Side-chain changes in a nanobody directed at a Rieske (2Fe-2S) protein

The target was a Rieske (2Fe-2S) protein from the Bacteroidota/Chlorobiota group, or possibly one domain of it: MMNEATQKLCKVTELHESEGKRFIVNGEDIAVFKVGEKIHAIGNICPHQHAAAIYTGFIEDGHVYCPIHGWRFDLETGQKDSGNRGLKIYPVEIKNGHVWVTVENEEPHWKW

The starting nanobody, numbered sequentially and not by an antibody scheme, was: EVQLVESGGGLVQAGGSLRLSCVASGINLSKYMMAWYRQPPGNERDWVATIIREFTYYADSVKGRFTVSRDNAKNTLYLQMNSLEPEDTATYYCWDARGKIWGQGTLVTVSS

Predicted starting complex, target first:
Amino acid sequence: MMNEATQKLCKVTELHESEGKRFIVNGEDIAVFKVGEKIHAIGNICPHQHAAAIYTGFIEDGHVYCPIHGWRFDLETGQKDSGNRGLKIYPVEIKNGHVWVTVENEEPHWKW
Amino acid sequence: EVQLVESGGGLVQAGGSLRLSCVASGINLSKYMMAWYRQPPGNERDWVATIIREFTYYADSVKGRFTVSRDNAKNTLYLQMNSLEPEDTATYYCWDARGKIWGQGTLVTVSS
Repeated sequence: MMNEATQKLCKVTELHESEGKRFIVNGEDIAVFKVGEKIHAIGNICPHQHAAAIYTGFIEDGHVYCPIHGWRFDLETGQKDSGNRGLKIYPVEIKNGHVWVTVENEEPHWKW
Repeated sequence: EVQLVESGGGLVQAGGSLRLSCVASGINLSKYMMAWYRQPPGNERDWVATIIREFTYYADSVKGRFTVSRDNAKNTLYLQMNSLEPEDTATYYCWDARGKIWGQGTLVTVSS
């Protein structure tokens, strides 16, 4: 069984510069941002209060700021500035003008 | 040059209300993440409320009592504080996430 779920999210043109869009993909709450020519998919649940708020956050210098307490996360790595309590990063592809995200199937099924 | 100027602080009795203002110059508040923080005497600065686009967020300690809003025509951020408690005594700061700029603060003292 292939351990990957690649799903179509939206057209690239539906993403606006530095403005997040929220998707639920296979139970994963995902925030998607377009920053310049790059599209990022990052976990949407802010670990501070476990709130689904990252997609409303502010983008600056390759980071997203959670609106709840101003924690910031690297869009490339998901890491918080202090190196722990990061957010998951999801692989993204652009195919025929559409954004696709890869969500790993629950690793526990085959790693148990 | 971006400047943030808070006003509206003062001495008020418990159960009272105050409306704080933060006038911005050099930026357009309409799409930026703006926040209120407060620093009680001798304590660390605490997050109070955030507004970004149409979304608002509040610390649990102020939820239901405080309302953050803005007037884009006046380029002004507001914090309406109702049912004030002595624990709300602090210097209140307006914060601009993009410029990482703080205002000078306005002191709120709530007497019992």

All structures and changes in binding described here were computed, and none was measured in the laboratory.

The first round made the change Y57V in the binder's CDR2. The resulting complex was predicted to be far weaker than that of the starting design, which remained the current lead. Tyr57 had rested against target Ala53, Pro67 and Ile68 and hydrogen-bonded to Thr56, whereas the variant could not be placed reliably. Valine is probably too short to span these residues, and its side chain cannot hydrogen-bond.

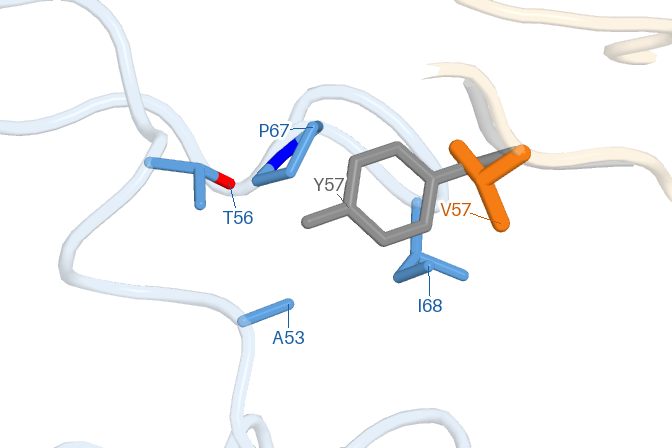
Y57V overlaid on the earlier pose near target Ala53, Thr56, Pro67 and Ile68, with the old side chain gray, the new one orange and target residues blue. Throughout, dashed lines are the polar contacts of just the one model drawn; only those that persist from model to model count as bonds in the text.

Round 2 combined I52P, R53L and Y57P in CDR2. If tested, this variant would be expected to fall far behind the current lead, and it was dropped. No dependable binding mode emerged. The changes removed Ile52 from target Thr56, Gly57 and Phe58, the Arg53 salt bridge to target Glu19, and the Tyr57 ring. The prolines may also have distorted the backbone, but the individual effects could not be separated.

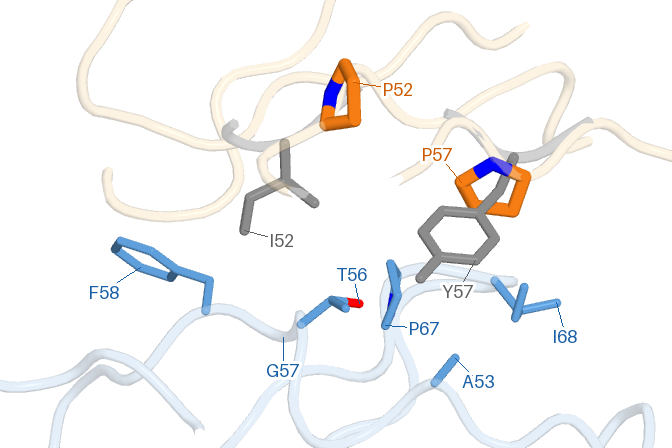
Y57P and I52P overlaid on the earlier pose, with target Ala53, Thr56, Gly57, Phe58, Pro67 and Ile68.

Round 3 introduced K100G in CDR3. According to the model, this probably left affinity about unchanged, and it was not kept. Lys100 had lain near the like-charged target Arg72, while glycine made no consistent contact. Binder Tyr32 now reached target Phe58 and Arg98 reached Glu60, but Ile52 left Thr56 and the Arg53 salt bridge broke. These losses may have offset any relief of repulsion.

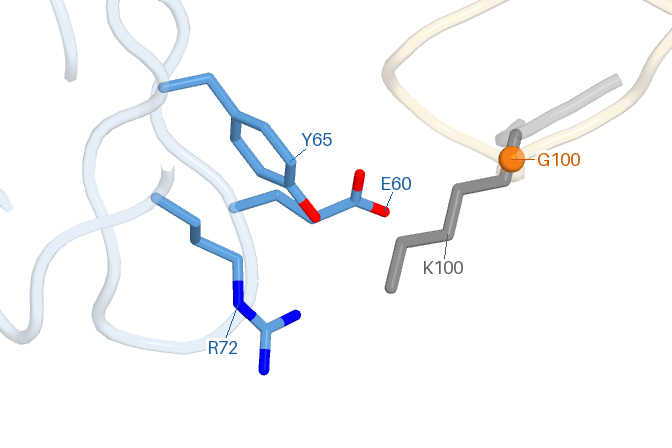
K100G with target Glu60, Tyr65 and Arg72.

Round 4 brought together I52S, F55H and Y57W in CDR2. The modelled complex was far weaker than the current lead's, and its geometry was uncertain. Serine and histidine made the surface more polar where Ile52 had met target Thr56 to Phe58 and Phe55 had covered the helical Tyr55 and Thr56, while tryptophan enlarged the ring at 57. This round alone could not assign the loss to any one change, and none was kept.

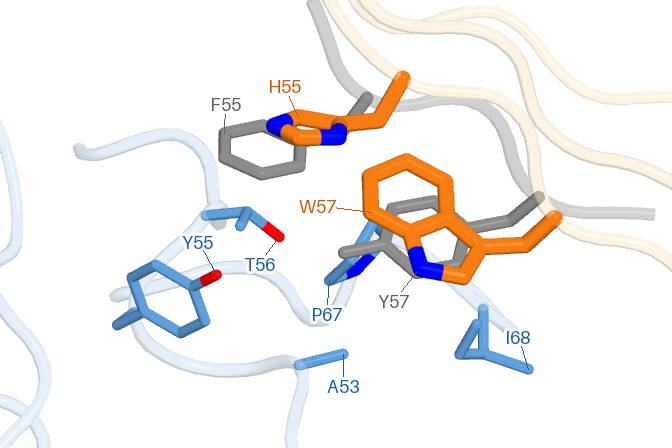
Y57W and F55H with target Ala53, Tyr55, Thr56, Pro67 and Ile68.

Round 5 made the CDR3 change A97T. In an experiment it would be expected to come out ahead, and it became the current lead. Ala97 had sat against target Phe58, whereas threonine only grazed Phe58 and Glu60. Binder Tyr32 gained contact with Phe58, while Ile52 left Thr56 and Arg53 lost its salt bridge, though it stayed against Glu19. The contacts did not clearly explain the gain; the branched side chain may have adjusted how CDR3 sat.

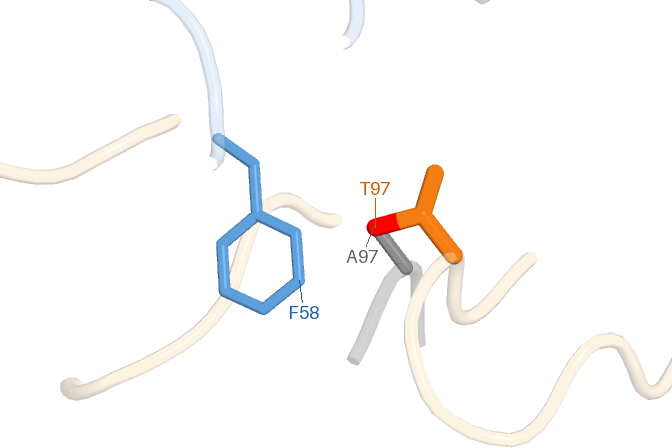
A97T with target Phe58.

Round 6 examined Y57D. The model indicated that it probably lowered affinity sharply, and it was discarded. Tyr57 had been touching target Ala53, Thr56, Pro67 and Ile68, with its hydrogen bond to Thr56, but the aspartate variant found no well-defined position. A short, charged side chain presumably suits this largely nonpolar patch poorly. Together with Y57V, this suggested a need for a large ring.

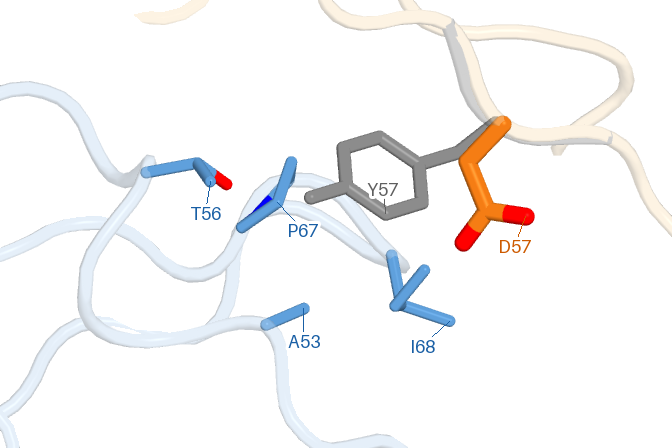
Y57D overlaid on the earlier pose, with target Ala53, Thr56, Pro67 and Ile68.

Round 7 paired Y32T in CDR1 with Y57W. The variant was predicted to bind more tightly than the current lead and replaced it. Trp57 kept all of tyrosine's partners, including the hydrogen bond to target Thr56. Thr32 gave up the contact with target Phe58, against which binder Thr97 now settled. The broader indole may have covered the patch better, although neither change was isolated. Its acceptance here suggested that I52S or F55H lay behind the round 4 result.

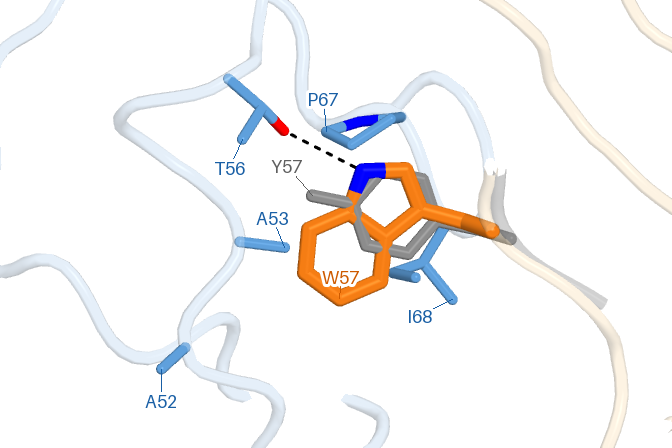
Y57W with target Ala52, Ala53, Thr56, Pro67 and Ile68.

Round 8 reversed a CDR2 charge with R53E. If tested, it would be expected to trail the current lead by a wide margin, so Arg53 stayed. Arginine had lain against Glu19 in a target loop, and with glutamate the model could not settle on an arrangement. Repulsion between the two carboxylates was a likely cause.

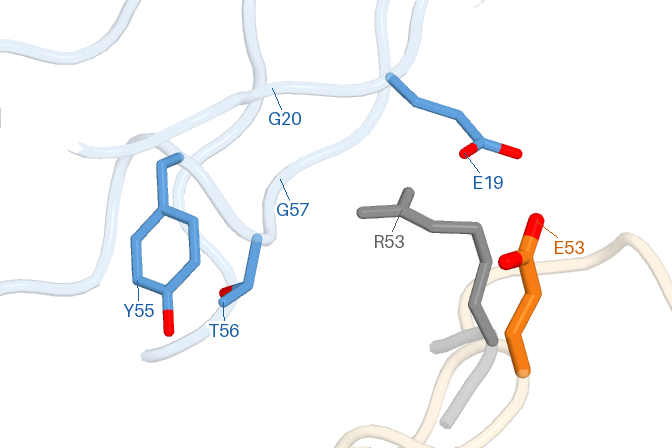
R53E overlaid on the earlier pose, with target Glu19, Gly20, Tyr55, Thr56 and Gly57.

Round 9 introduced R98H in CDR3. By the model's estimate, this probably reduced affinity greatly, and it was rejected. Arg98 had lain along Phe58 and Glu60 on a target strand, forming a salt bridge with the latter; the histidine variant had no reliable placement. Being shorter and mostly neutral, histidine probably could not both cover the ring and pair with the acid.

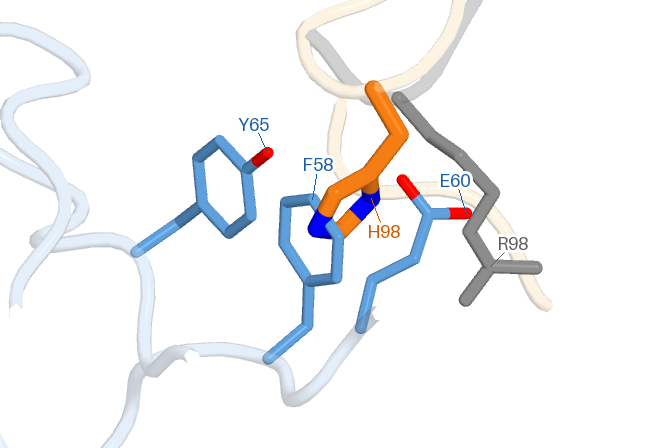
R98H overlaid on the earlier pose, with target Phe58, Glu60 and Tyr65.

Round 10 made the change R53Y. The complex was computed to be far weaker than that of the current lead, which was retained. Tyr53 lay against target Phe58 instead of Glu19. Binder Ile52 lost its contact with Gly57, Phe55 with Tyr55, and Thr97 with Phe58. The new ring therefore appeared to pull the binder out of register, gaining an aromatic contact at the expense of established ones.

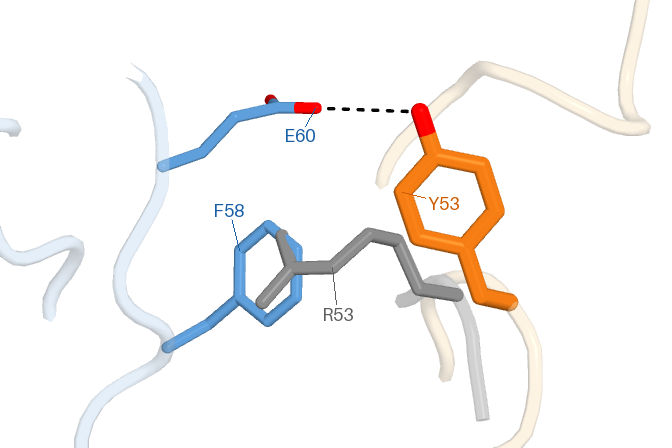
R53Y with target Phe58 and Glu60, the old binder overlaid on the new pose.

Round 11 examined T97S. On testing, it would be expected to finish behind the current lead, and it was not adopted. Serine still rested against target Phe58, and binder Lys100 gained a salt bridge to Glu60, but Ile52 lost contact with Gly57. Since threonine was favored over both alanine and serine, its branched shape probably mattered more than a hydroxyl alone.

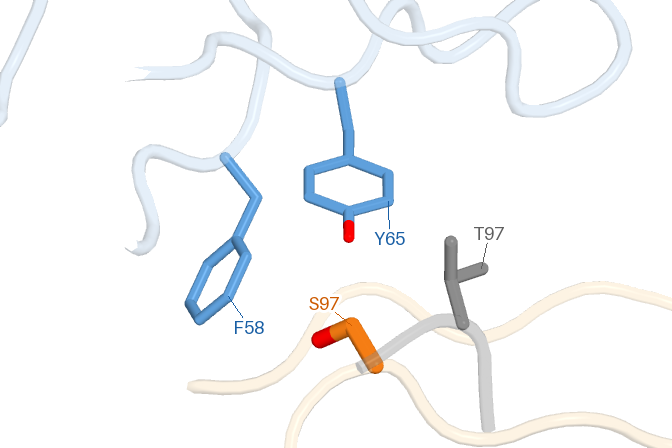
T97S with target Phe58 and Tyr65.

Round 12 introduced F55H by itself. The model suggested that it probably caused a large drop in affinity, so Phe55 was kept. Phenylalanine had covered target Tyr55 and Thr56, whereas the histidine variant could not be positioned with confidence. A smaller, more polar ring seemed a poor match for this helical segment, and the change may have been enough to account for round 4.

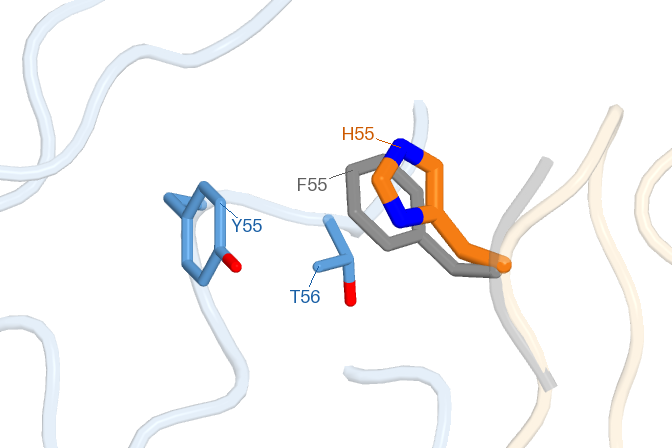
F55H overlaid on the earlier pose, with target Tyr55 and Thr56.

Round 13 made the conservative change R53K. The variant was predicted to bind less tightly than the current lead and was set aside. Unlike arginine, lysine held no lasting contact with target Glu19 or any other residue. The penalty was smaller than for glutamate or tyrosine, suggesting that positive charge helped but that arginine's reach and flat guanidinium group also mattered.

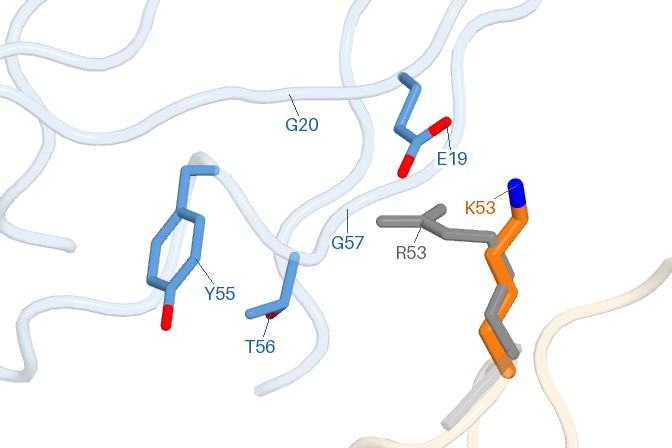
R53K with target Glu19, Gly20, Tyr55, Thr56 and Gly57.

Round 14 introduced N28I in CDR1. If tested, it would be expected to come out ahead, and it became the current lead. Neither asparagine nor isoleucine touched the target consistently. Elsewhere, framework Trp47 gained a hydrogen bond to the backbone of target Pro67, Thr97 reached target Tyr65, and Lys100 hydrogen-bonded to Tyr65. The effect was presumably indirect, perhaps through the conformation of CDR1.

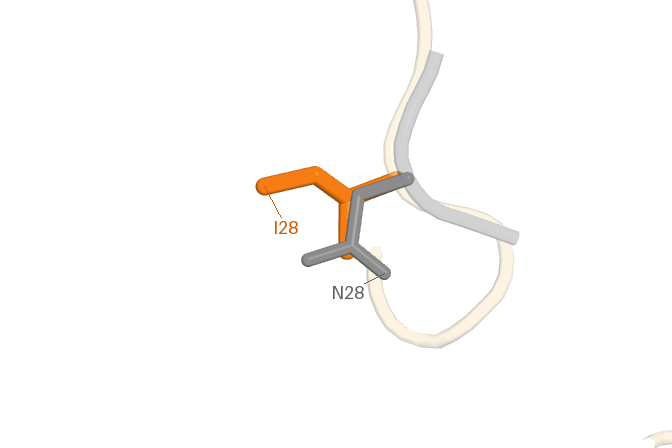
N28I, with no target residue near enough to be drawn.

Round 15 combined R53K, W57Y and K100R. According to the model, these probably lowered affinity substantially, and the current lead stood. Lys53 only brushed target Glu19, and Tyr57 kept the hydrogen bond to Thr56 but lost the close packing there. Arg100 lay near the like-charged target Arg72, giving up lysine's salt bridge to Glu60 and hydrogen bond to Tyr65. The Trp47 hydrogen bond moved from the backbone of Pro67 to that of Ile68. R53K had been unfavorable alone, but the shares of the other changes were unresolved.

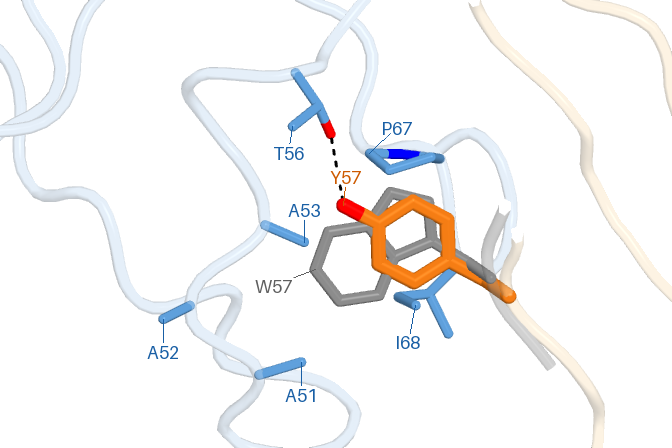
W57Y with target Ala51, Ala52, Ala53, Thr56, Pro67 and Ile68.

Round 16 joined I52V in CDR2 with G99S and K100Q in CDR3. The complex was predicted to be tighter than the current lead's, and all three changes were carried forward. Ile52 had pressed against target Phe58, whereas valine lightly touched Thr56, Gly57, Phe58 and Pro67. Position 99 made no regular contact before or after, and Gln100 merely skimmed Tyr65, forgoing lysine's polar bonds. Binder Arg53 gained a hydrogen bond to the backbone of target Gly57. The smaller valine may have let CDR2 seat more closely, but no change could be credited individually.

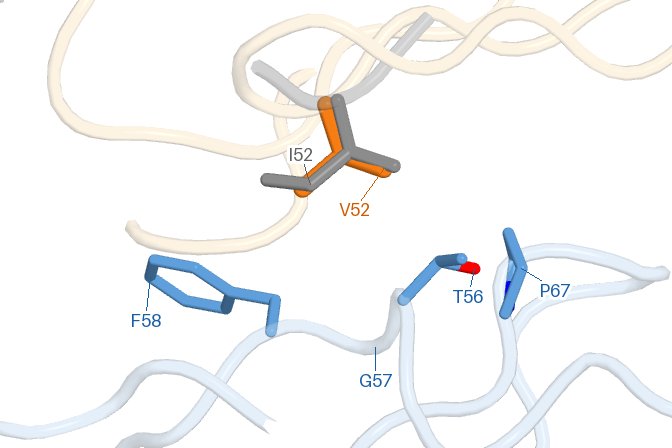
I52V with target Thr56, Gly57, Phe58 and Pro67.

This variant was the best overall and was predicted to bind far better than the starting design, with a confidently modelled interface. It carried N28I, Y32T, I52V, Y57W, A97T, G99S and K100Q: EVQLVESGGGLVQAGGSLRLSCVASGIILSKTMMAWYRQPPGNERDWVATIVREFTWYADSVKGRFTVSRDNAKNTLYLQMNSLEPEDTATYYCWDTRSQIWGQGTLVTVSS

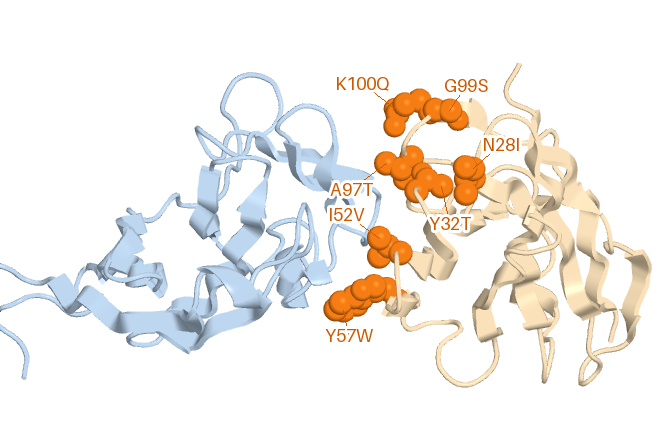
The final complex, with the target pale blue, the binder pale orange and side chains that differ from the start as orange spheres.

Overall, the predictions favored a large aromatic residue able to hydrogen-bond at binder position 57, covering target Ala53, Thr56, Pro67 and Ile68, with tryptophan in the best design. They favored phenylalanine at 55 against target Tyr55 and Thr56, arginine at 53 to reach Glu19 and the Gly57 backbone, and arginine at 98 to cover Phe58 and pair with Glu60. At 97, the small, branched threonine was preferred beside Phe58 and Tyr65. The rest of the modelled interface came from residues that were never varied: Met33 against target Phe58 and Tyr65 to Pro67, Trp47 against Ile68 and His69, and Thr50 hydrogen-bonded to the Pro67 backbone.

The predictions disfavored small or acidic residues at 57, histidine at 55 or 98, and every replacement tried for Arg53, even lysine. Position 100 did not appear to need a positive charge, and isoleucine was favored over asparagine at 28 despite lying outside the interface.